Side-chain swaps in a minibinder against holo-[acyl-carrier-protein] synthase

The target was bacterial holo-[acyl-carrier-protein] synthase.

Target sequence: MYIGIDIIEIKRIERLFSSNEGFLRKIYTEKEVEYCNQKKNKYQHFAARFATKEAVFKALGTGWIGAMKWTDIELLNDEMGKPYLNLYGSVKELANKKNINNISVSVSHCRDYAIAQVLLVPGSM

Starting minibinder sequence: SPKFTYPNVIATLERAAPRLPRSERGRVEYVLREARAARREGRPIEELKVNVGVAFLRIARVLGDDEVFELLD

A model of the two together, with the target as the first chain:
Amino acid sequence: MYIGIDIIEIKRIERLFSSNEGFLRKIYTEKEVEYCNQKKNKYQHFAARFATKEAVFKALGTGWIGAMKWTDIELLNDEMGKPYLNLYGSVKELANKKNINNISVSVSHCRDYAIAQVLLVPGSM
Amino acid sequence: SPKFTYPNVIATLERAAPRLPRSERGRVEYVLREARAARREGRPIEELKVNVGVAFLRIARVLGDDEVFELLD
């Protein structure tokens, strides 16, 4: 079982992305951008997704590998509002190599911070 | 930004990396290696702006050094 956690100040996310729209489109998928932009406190939701992506990278224990993309990790919400993760590309390939077949994610925030925790659970052999 | 240059970016990453806990250092070290290689290859620094921005976010979060964002304006 692999665990990752990350916490980020929402204002730092706002500082980086509000003046750098190109950054936003390279970090977040189209669906993530669409979801966050319709929210009243949109940078709170961007911060939670950023923390989620960081938590996944920490749980995989690999640091940065050049083929991995921020958009290989996508945090969405189902019809009941529950968060879930999709993995793509090189991140998905690494998770498969580690025999990950279940992913749990939890996100929370207060006024100033967003936090995400991810559990990557290997399946039986 | 006129301050977004290879010398400024590399110096910032070099100063920050040893100040980070080992568990937080990997992102900054990767981007530092990328920046050094890109400079040797003659690549425009704008190609690295996203990776540098994310590394700077890590530095600001862990070390409180928000001045790093001034290089990106």

All structures and binding outcomes described here were computed, and none was measured.

1. The first variant carried p.Arg61Lys. In the binder's third helix, Arg61 had formed a salt bridge with target Asp6, hydrogen-bonded to the Ile7 backbone and rested against Ile8, close to the like-charged Lys58. This variant was predicted to bind better and became the working design. Lysine kept the salt bridge and the Ile8 contact without the hydrogen bond, while binder Phe69 reached target Leu16. A slimmer positive group may have fitted more easily, although the contacts offered no clear explanation.

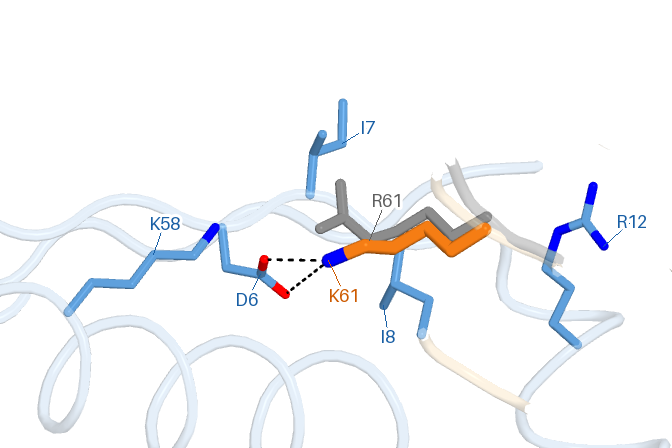
The p.Arg61Lys swap near target Asp6, Ile7, Ile8 and Lys58, with the old side chain gray, the new one orange and target residues blue. Each close-up shows one of several predicted models, with close polar atoms joined by dashes; the description keeps to bonds found in a majority of the models.

2. Next, p.Val50Asp replaced a third-helix valine that lay against target Phe23 and Lys26. Predicted binding was diminished, and the swap was set aside. Aspartate kept only the Lys26 contact, and binder Lys49 also left Phe23. In this setting, uncovering the aromatic ring probably cost favorable nonpolar packing.

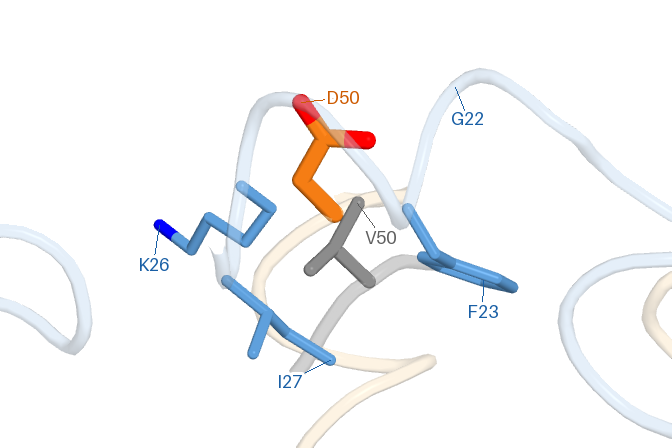
The p.Val50Asp swap beside target Phe23 and Lys26.

3. In the second helix, p.Tyr30Asn removed a ring that had rested on target Trp64 and Gly66. The variant's predicted affinity sank far below that of the working design, which was retained. No reliable bound arrangement emerged. A short, polar amide was presumably a poor substitute for a broad ring against this target loop.

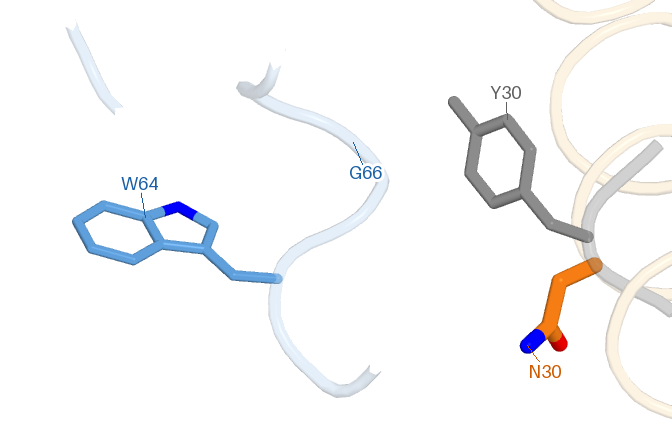
The p.Tyr30Asn swap with target Trp64 and Gly66.

4. This variant combined p.Ala60Val, p.Leu72Ala and p.Asp73Ile. Binder Ala60 had made a backbone hydrogen bond to target Arg12, Leu72 had grazed Leu16, and the terminal Asp73 had paired with Arg15. With these swaps, binding was expected to be poorer, and none was kept. Val60 touched Arg12 without the hydrogen bond, Ala72 made no lasting contact, and Ile73 lay against Arg15 and Leu16. Binder Glu70 took over the Arg15 salt bridge, but Leu57 lost target Leu16. The new packing apparently failed to repay the losses, though no single swap could be blamed.

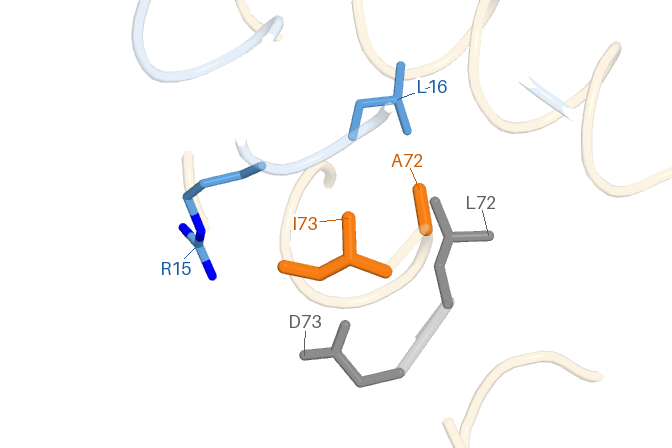
The p.Asp73Ile and p.Leu72Ala swaps near target Arg15 and Leu16.

5. Three third-helix swaps followed: p.Lys49Leu, p.Gly53Leu and p.Ala60Val. Lys49 had leaned on target Phe23, Gly53 had skimmed Leu16 and Phe23, and the Ala60 backbone had bonded to Arg12. The variant was predicted to bind far worse and was dropped. It could not be placed on the target with confidence. Crowding where glycine had allowed a close approach was one possible cause, but it was not tested alone.

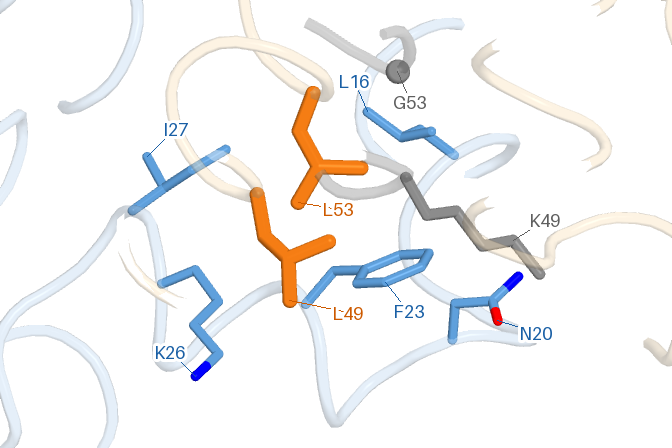
The p.Gly53Leu and p.Lys49Leu swaps near target Leu16, Asn20 and Phe23.

6. Here p.Arg27Tyr and p.Lys49Ile were examined together. In the working design, second-helix Arg27 touched target Trp70, and Lys49 touched Phe23. Predicted binding was enhanced, and both swaps were carried forward. Tyr27 settled against target Phe57, Trp64 and Trp70, whereas Ile49 only brushed Phe23. Binder Asp65 replaced Asp66 as the salt-bridge partner of target Arg12. Fitting a ring into an aromatic cluster was the likeliest benefit, although the two swaps were not separated.

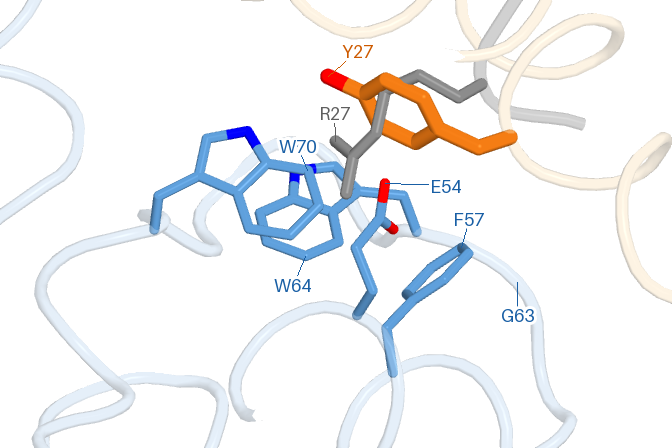
The p.Arg27Tyr swap among target Phe57, Trp64 and Trp70.

7. The second helix then received p.Ser23Gly, p.Glu24Asp and p.Tyr30His. Ser23 had lightly touched target Lys58, Glu24 had formed a salt bridge with it, and Tyr30 had covered Trp64 and Gly66. Computed affinity fell far below that of the working design, and the variant was discarded. Gly23 made no steady contact, the shorter Asp24 lost the bridge while remaining near the like-charged target Asp6, and His30 kept only Trp64. Reduced reach may have contributed, as may glycine's tendency to loosen helices.

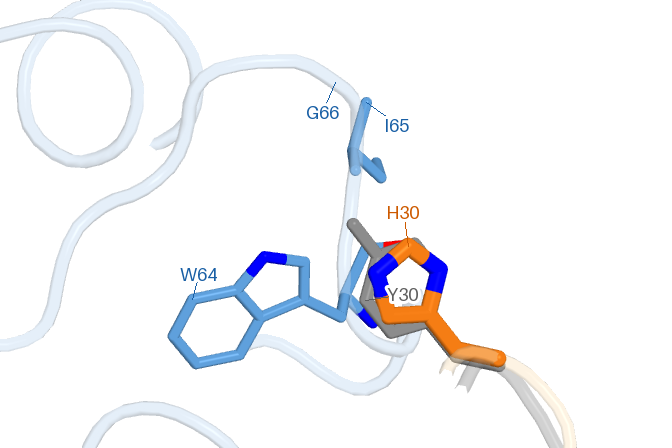
The p.Tyr30His swap beside target Trp64, Ile65 and Gly66.

8. The single swap p.Tyr30Ser again altered the binder residue covering target Trp64 and Gly66. Binding was expected to be much poorer, so tyrosine stayed. Serine made no lasting contact, and binder Tyr27 lost target Trp70. Together with the asparagine result, this suggested that a large side chain at position 30 helped seat the second helix.

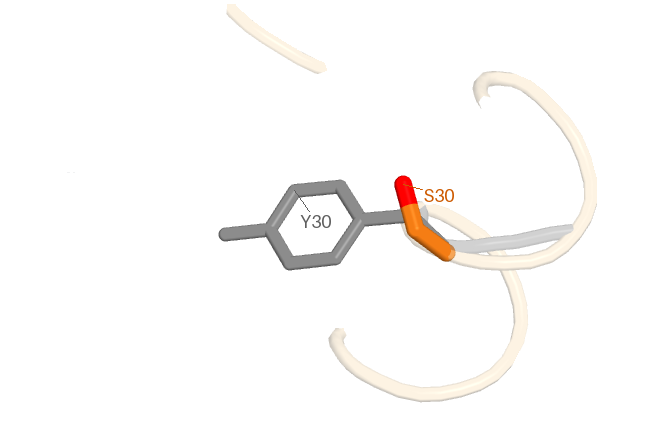
The p.Tyr30Ser swap, with the old binder laid onto the new pose and no target residue near enough to be drawn.

9. The p.Ala60Thr swap enlarged a binder residue that now only grazed target Arg12. This variant was predicted to bind worse and was not kept. Threonine touched and hydrogen-bonded to Arg12, but its neighbor Lys61 lost contact with that arginine and a hydrogen bond to the target's Ile7 backbone. Like valine earlier, a branched side chain may have suited this tight helical position less well than alanine, despite the new bond.

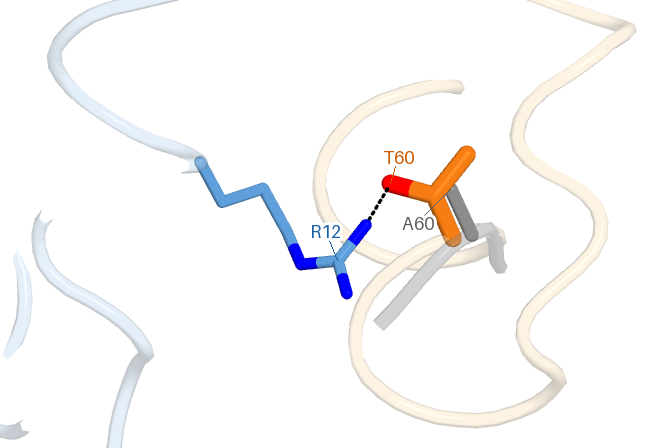
The p.Ala60Thr swap next to target Arg12.

10. Here p.Tyr30Leu was joined by p.Lys61Tyr. Tyr30 had lain on target Trp64 and Gly66, while Lys61 had paired with Asp6, bonded to the Ile7 backbone and touched Ile8 and Arg12. Predicted binding was greatly diminished, and the working design stood. No dependable pose was found. Losing either the ring at 30 or the positive charge at 61 could have been responsible.

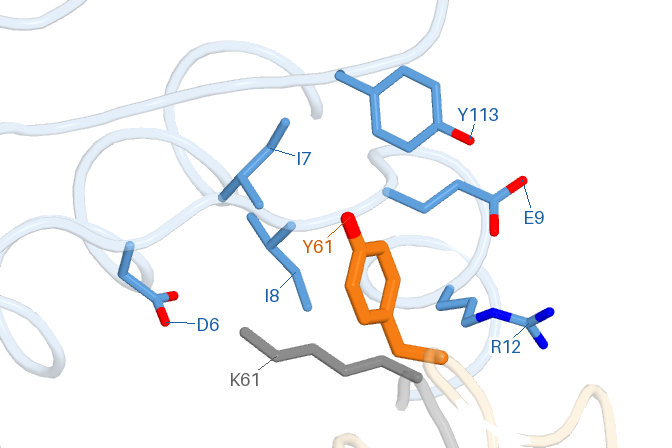
The p.Lys61Tyr swap near target Asp6, Ile7, Ile8 and Arg12.

11. The p.Val50Asp swap returned, accompanied by p.Arg58Val in the same helix. Val50 had touched target Phe23 and Lys26, and Arg58 had formed a salt bridge with Glu54. Predicted affinity rose, making this variant the working design. The binder shifted, and Asp50 now met target Gly22, Phe23 and Lys26, while Val58 barely reached Phe50 and Glu54. New hydrogen bonds linked binder Asn51 to target Lys26 and binder Arg33 to the Trp64 backbone. Unlike in variant 2, aspartate preserved the Phe23 contact, so its effect seemed to depend on the pose and the surrounding swaps.

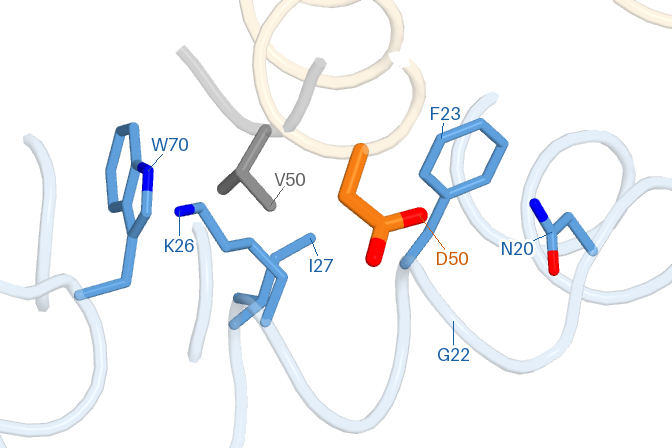
The p.Val50Asp swap near target Gly22, Phe23 and Lys26.

12. The next variant paired p.Ser23Ile with p.Asn51Asp. Binder Ser23 had just reached target Lys58, and third-helix Asn51 had hydrogen-bonded to Lys26. With both swaps, modelled binding was poorer, and the pair was set aside. Ile23 pressed against target Phe57, Lys58 and Gly63, and Asp51 formed a salt bridge with Lys26. However, binder Val54 lost target Phe50, and Leu57 lost Ile8. The bulkier isoleucine may have nudged the binder away from its central packing.

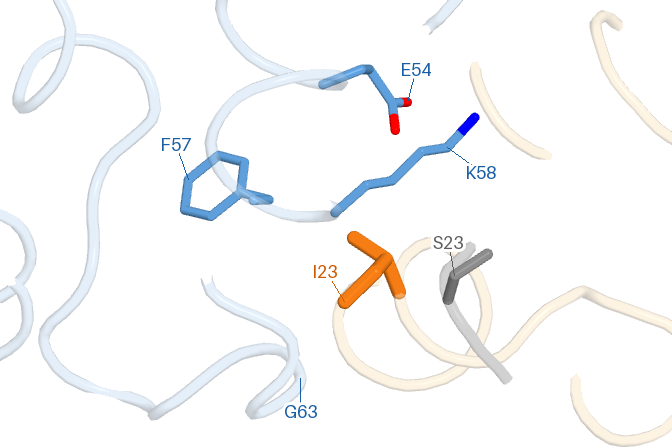
The p.Ser23Ile swap near target Phe57, Lys58 and Gly63, with the old binder laid onto the new pose.

13. The third helix next took p.Ile49Leu, p.Gly53Trp and p.Lys61Asp. Ile49 had brushed target Asn20 and Phe23, Gly53 had skimmed Leu16 and Phe23, and Lys61 had paired with Asp6 and touched Ile8. The variant was predicted to bind far worse and was rejected. Leu49 made no steady contact, Trp53 lay against target Leu16, Ser19 and Phe23, and Asp61 still touched Ile8 but faced the like-charged Asp6. Turning attraction into repulsion was a plausible cause, although the tryptophan's bulk may also have mattered.

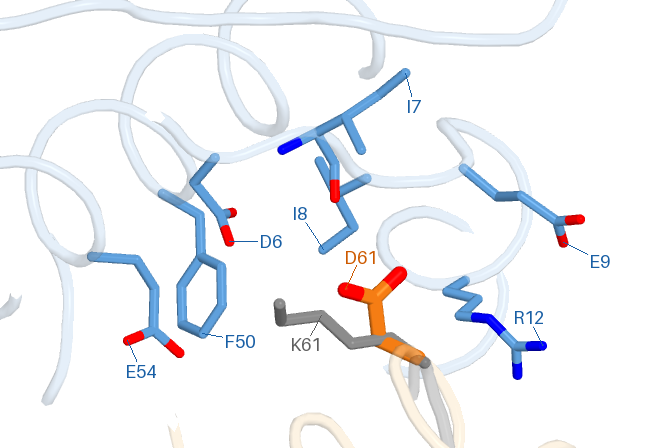
The p.Lys61Asp swap near target Asp6, Ile8 and Glu54.

14. Here p.Asn51Asp was examined with p.Lys3Arg and p.Glu67Asp. Asn51 had hydrogen-bonded to target Lys26, whereas Lys3, in the binder's opening loop, and Glu67, in its fourth helix, had no stable target contacts. Predicted binding was enhanced, and all three swaps entered the working design. Asp51 again formed a salt bridge with Lys26, while Arg3 and Asp67 stayed clear of the target. Binder Leu57 gained target Ile13, and Lys61 paired with Glu54, although Asp65 lost its bridges to Arg12 and Arg15. The Lys26 charge pair probably helped, but it had not been enough in variant 12, and indirect effects of the other swaps remained possible.

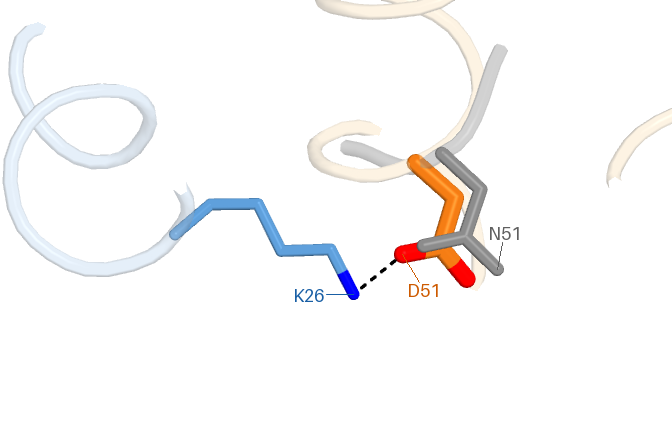
The p.Asn51Asp swap beside target Lys26.

15. This variant combined p.Glu24Ser, p.Leu57Pro and p.Ala60Ile. Glu24 had paired with target Lys58, third-helix Leu57 had nestled among Ile8, Arg12, Ile13, Leu16 and Phe50, and the Ala60 backbone had bonded to Arg12. Predicted affinity sank far below that of the working design, and no swap was retained. Ser24 barely met Lys58, Pro57 kept only Leu16 and Phe50, and Ile60 preserved the backbone bond. Proline probably both underfilled the pocket and strained the helix, though its effect was not isolated.

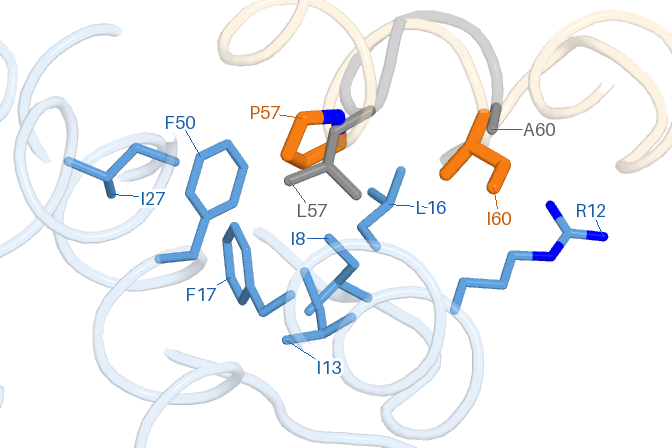
The p.Leu57Pro and p.Ala60Ile swaps near target Ile8, Arg12, Leu16 and Phe50.

16. The second helix received p.Tyr30Phe and p.Arg33Leu. Tyr30 had covered target Trp64 and Gly66, and Arg33 now only grazed Trp64. With these swaps, binding was expected to be comparable, and the working design was left unchanged. Phe30 kept both contacts, while Leu33 made no lasting one. The ring at position 30, rather than its hydroxyl, therefore appeared to be what mattered.

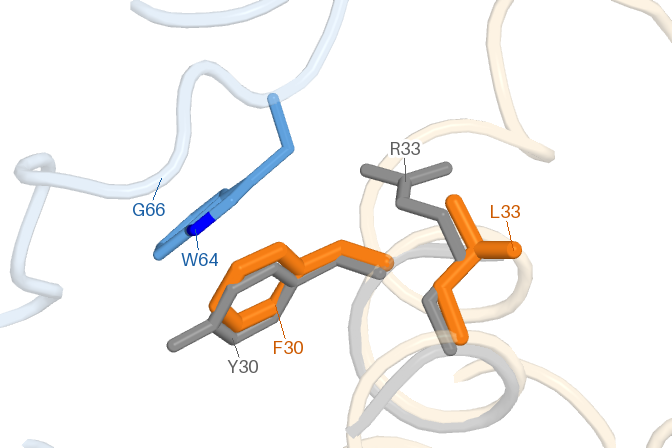
The p.Tyr30Phe and p.Arg33Leu swaps near target Trp64 and Gly66.

17. The swaps p.Asp50Glu and p.Leu57Gln were made together. Asp50 had touched target Phe23 and Lys26, and Leu57 had filled the pocket bounded by Ile8, Arg12, Ile13, Leu16 and Phe50. The variant was predicted to bind worse and was not adopted. Glu50 kept its contacts and added Gly22, but Gln57 retained only Arg12 and Leu16. A polar amide in a largely hydrophobic pocket seemed the more likely liability.

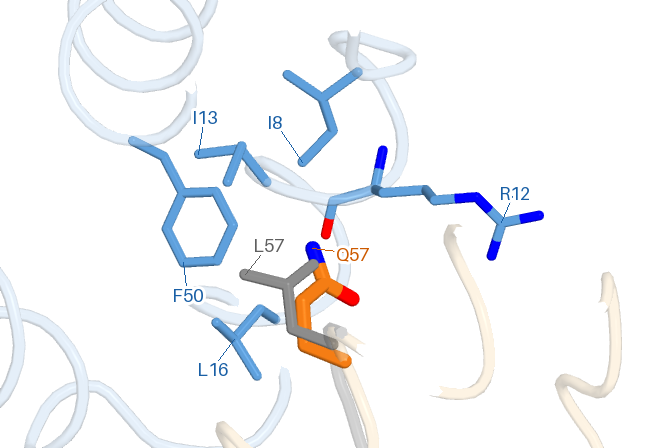
The p.Leu57Gln swap among target Ile8, Arg12, Ile13, Leu16 and Phe50.

The best design overall was variant 14, which had a confidently modelled interface and was predicted to bind far better than the starting design. It carried p.Lys3Arg, p.Arg27Tyr, p.Lys49Ile, p.Val50Asp, p.Asn51Asp, p.Arg58Val, p.Arg61Lys and p.Glu67Asp.

Final sequence: SPRFTYPNVIATLERAAPRLPRSERGYVEYVLREARAARREGRPIEELIDDVGVAFLVIAKVLGDDDVFELLD

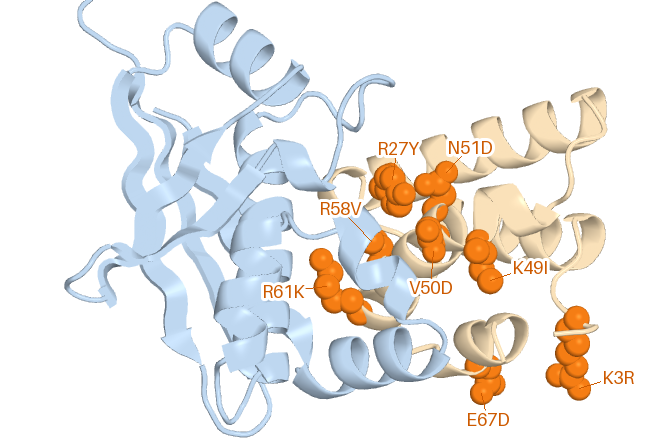
The whole final complex, with the target pale blue, the binder pale orange and side chains that differ from the start shown as orange spheres.

For this target, the predictions favored aromatic rings at binder positions 27 and 30, against target Trp64, Trp70 and Gly66, with tyrosine or phenylalanine serving at 30. They also favored a nonpolar center, with binder Leu57 in the pocket of target Ile8, Ile13, Leu16 and Phe50, and Val54 against Ile27, Phe50 and Trp70. Complementary charges surrounded this center: binder Lys61 faced target Asp6 and Glu54, Glu24 faced Lys58, Asp51 faced Lys26, and Asp66 and Asp73 faced Arg12 and Arg15. Aspartate at 50 was favored only in combination with valine at 58, in a shifted pose.

The predictions argued against small polar residues at binder position 30 and against replacing Ala60 with threonine. Less directly, because other swaps accompanied them, they disfavored larger residues at 53 and 60, proline or glutamine at 57, a shorter side chain at 24 and loss of the positive charge at 61. New contacts tended not to pay when they displaced established ones.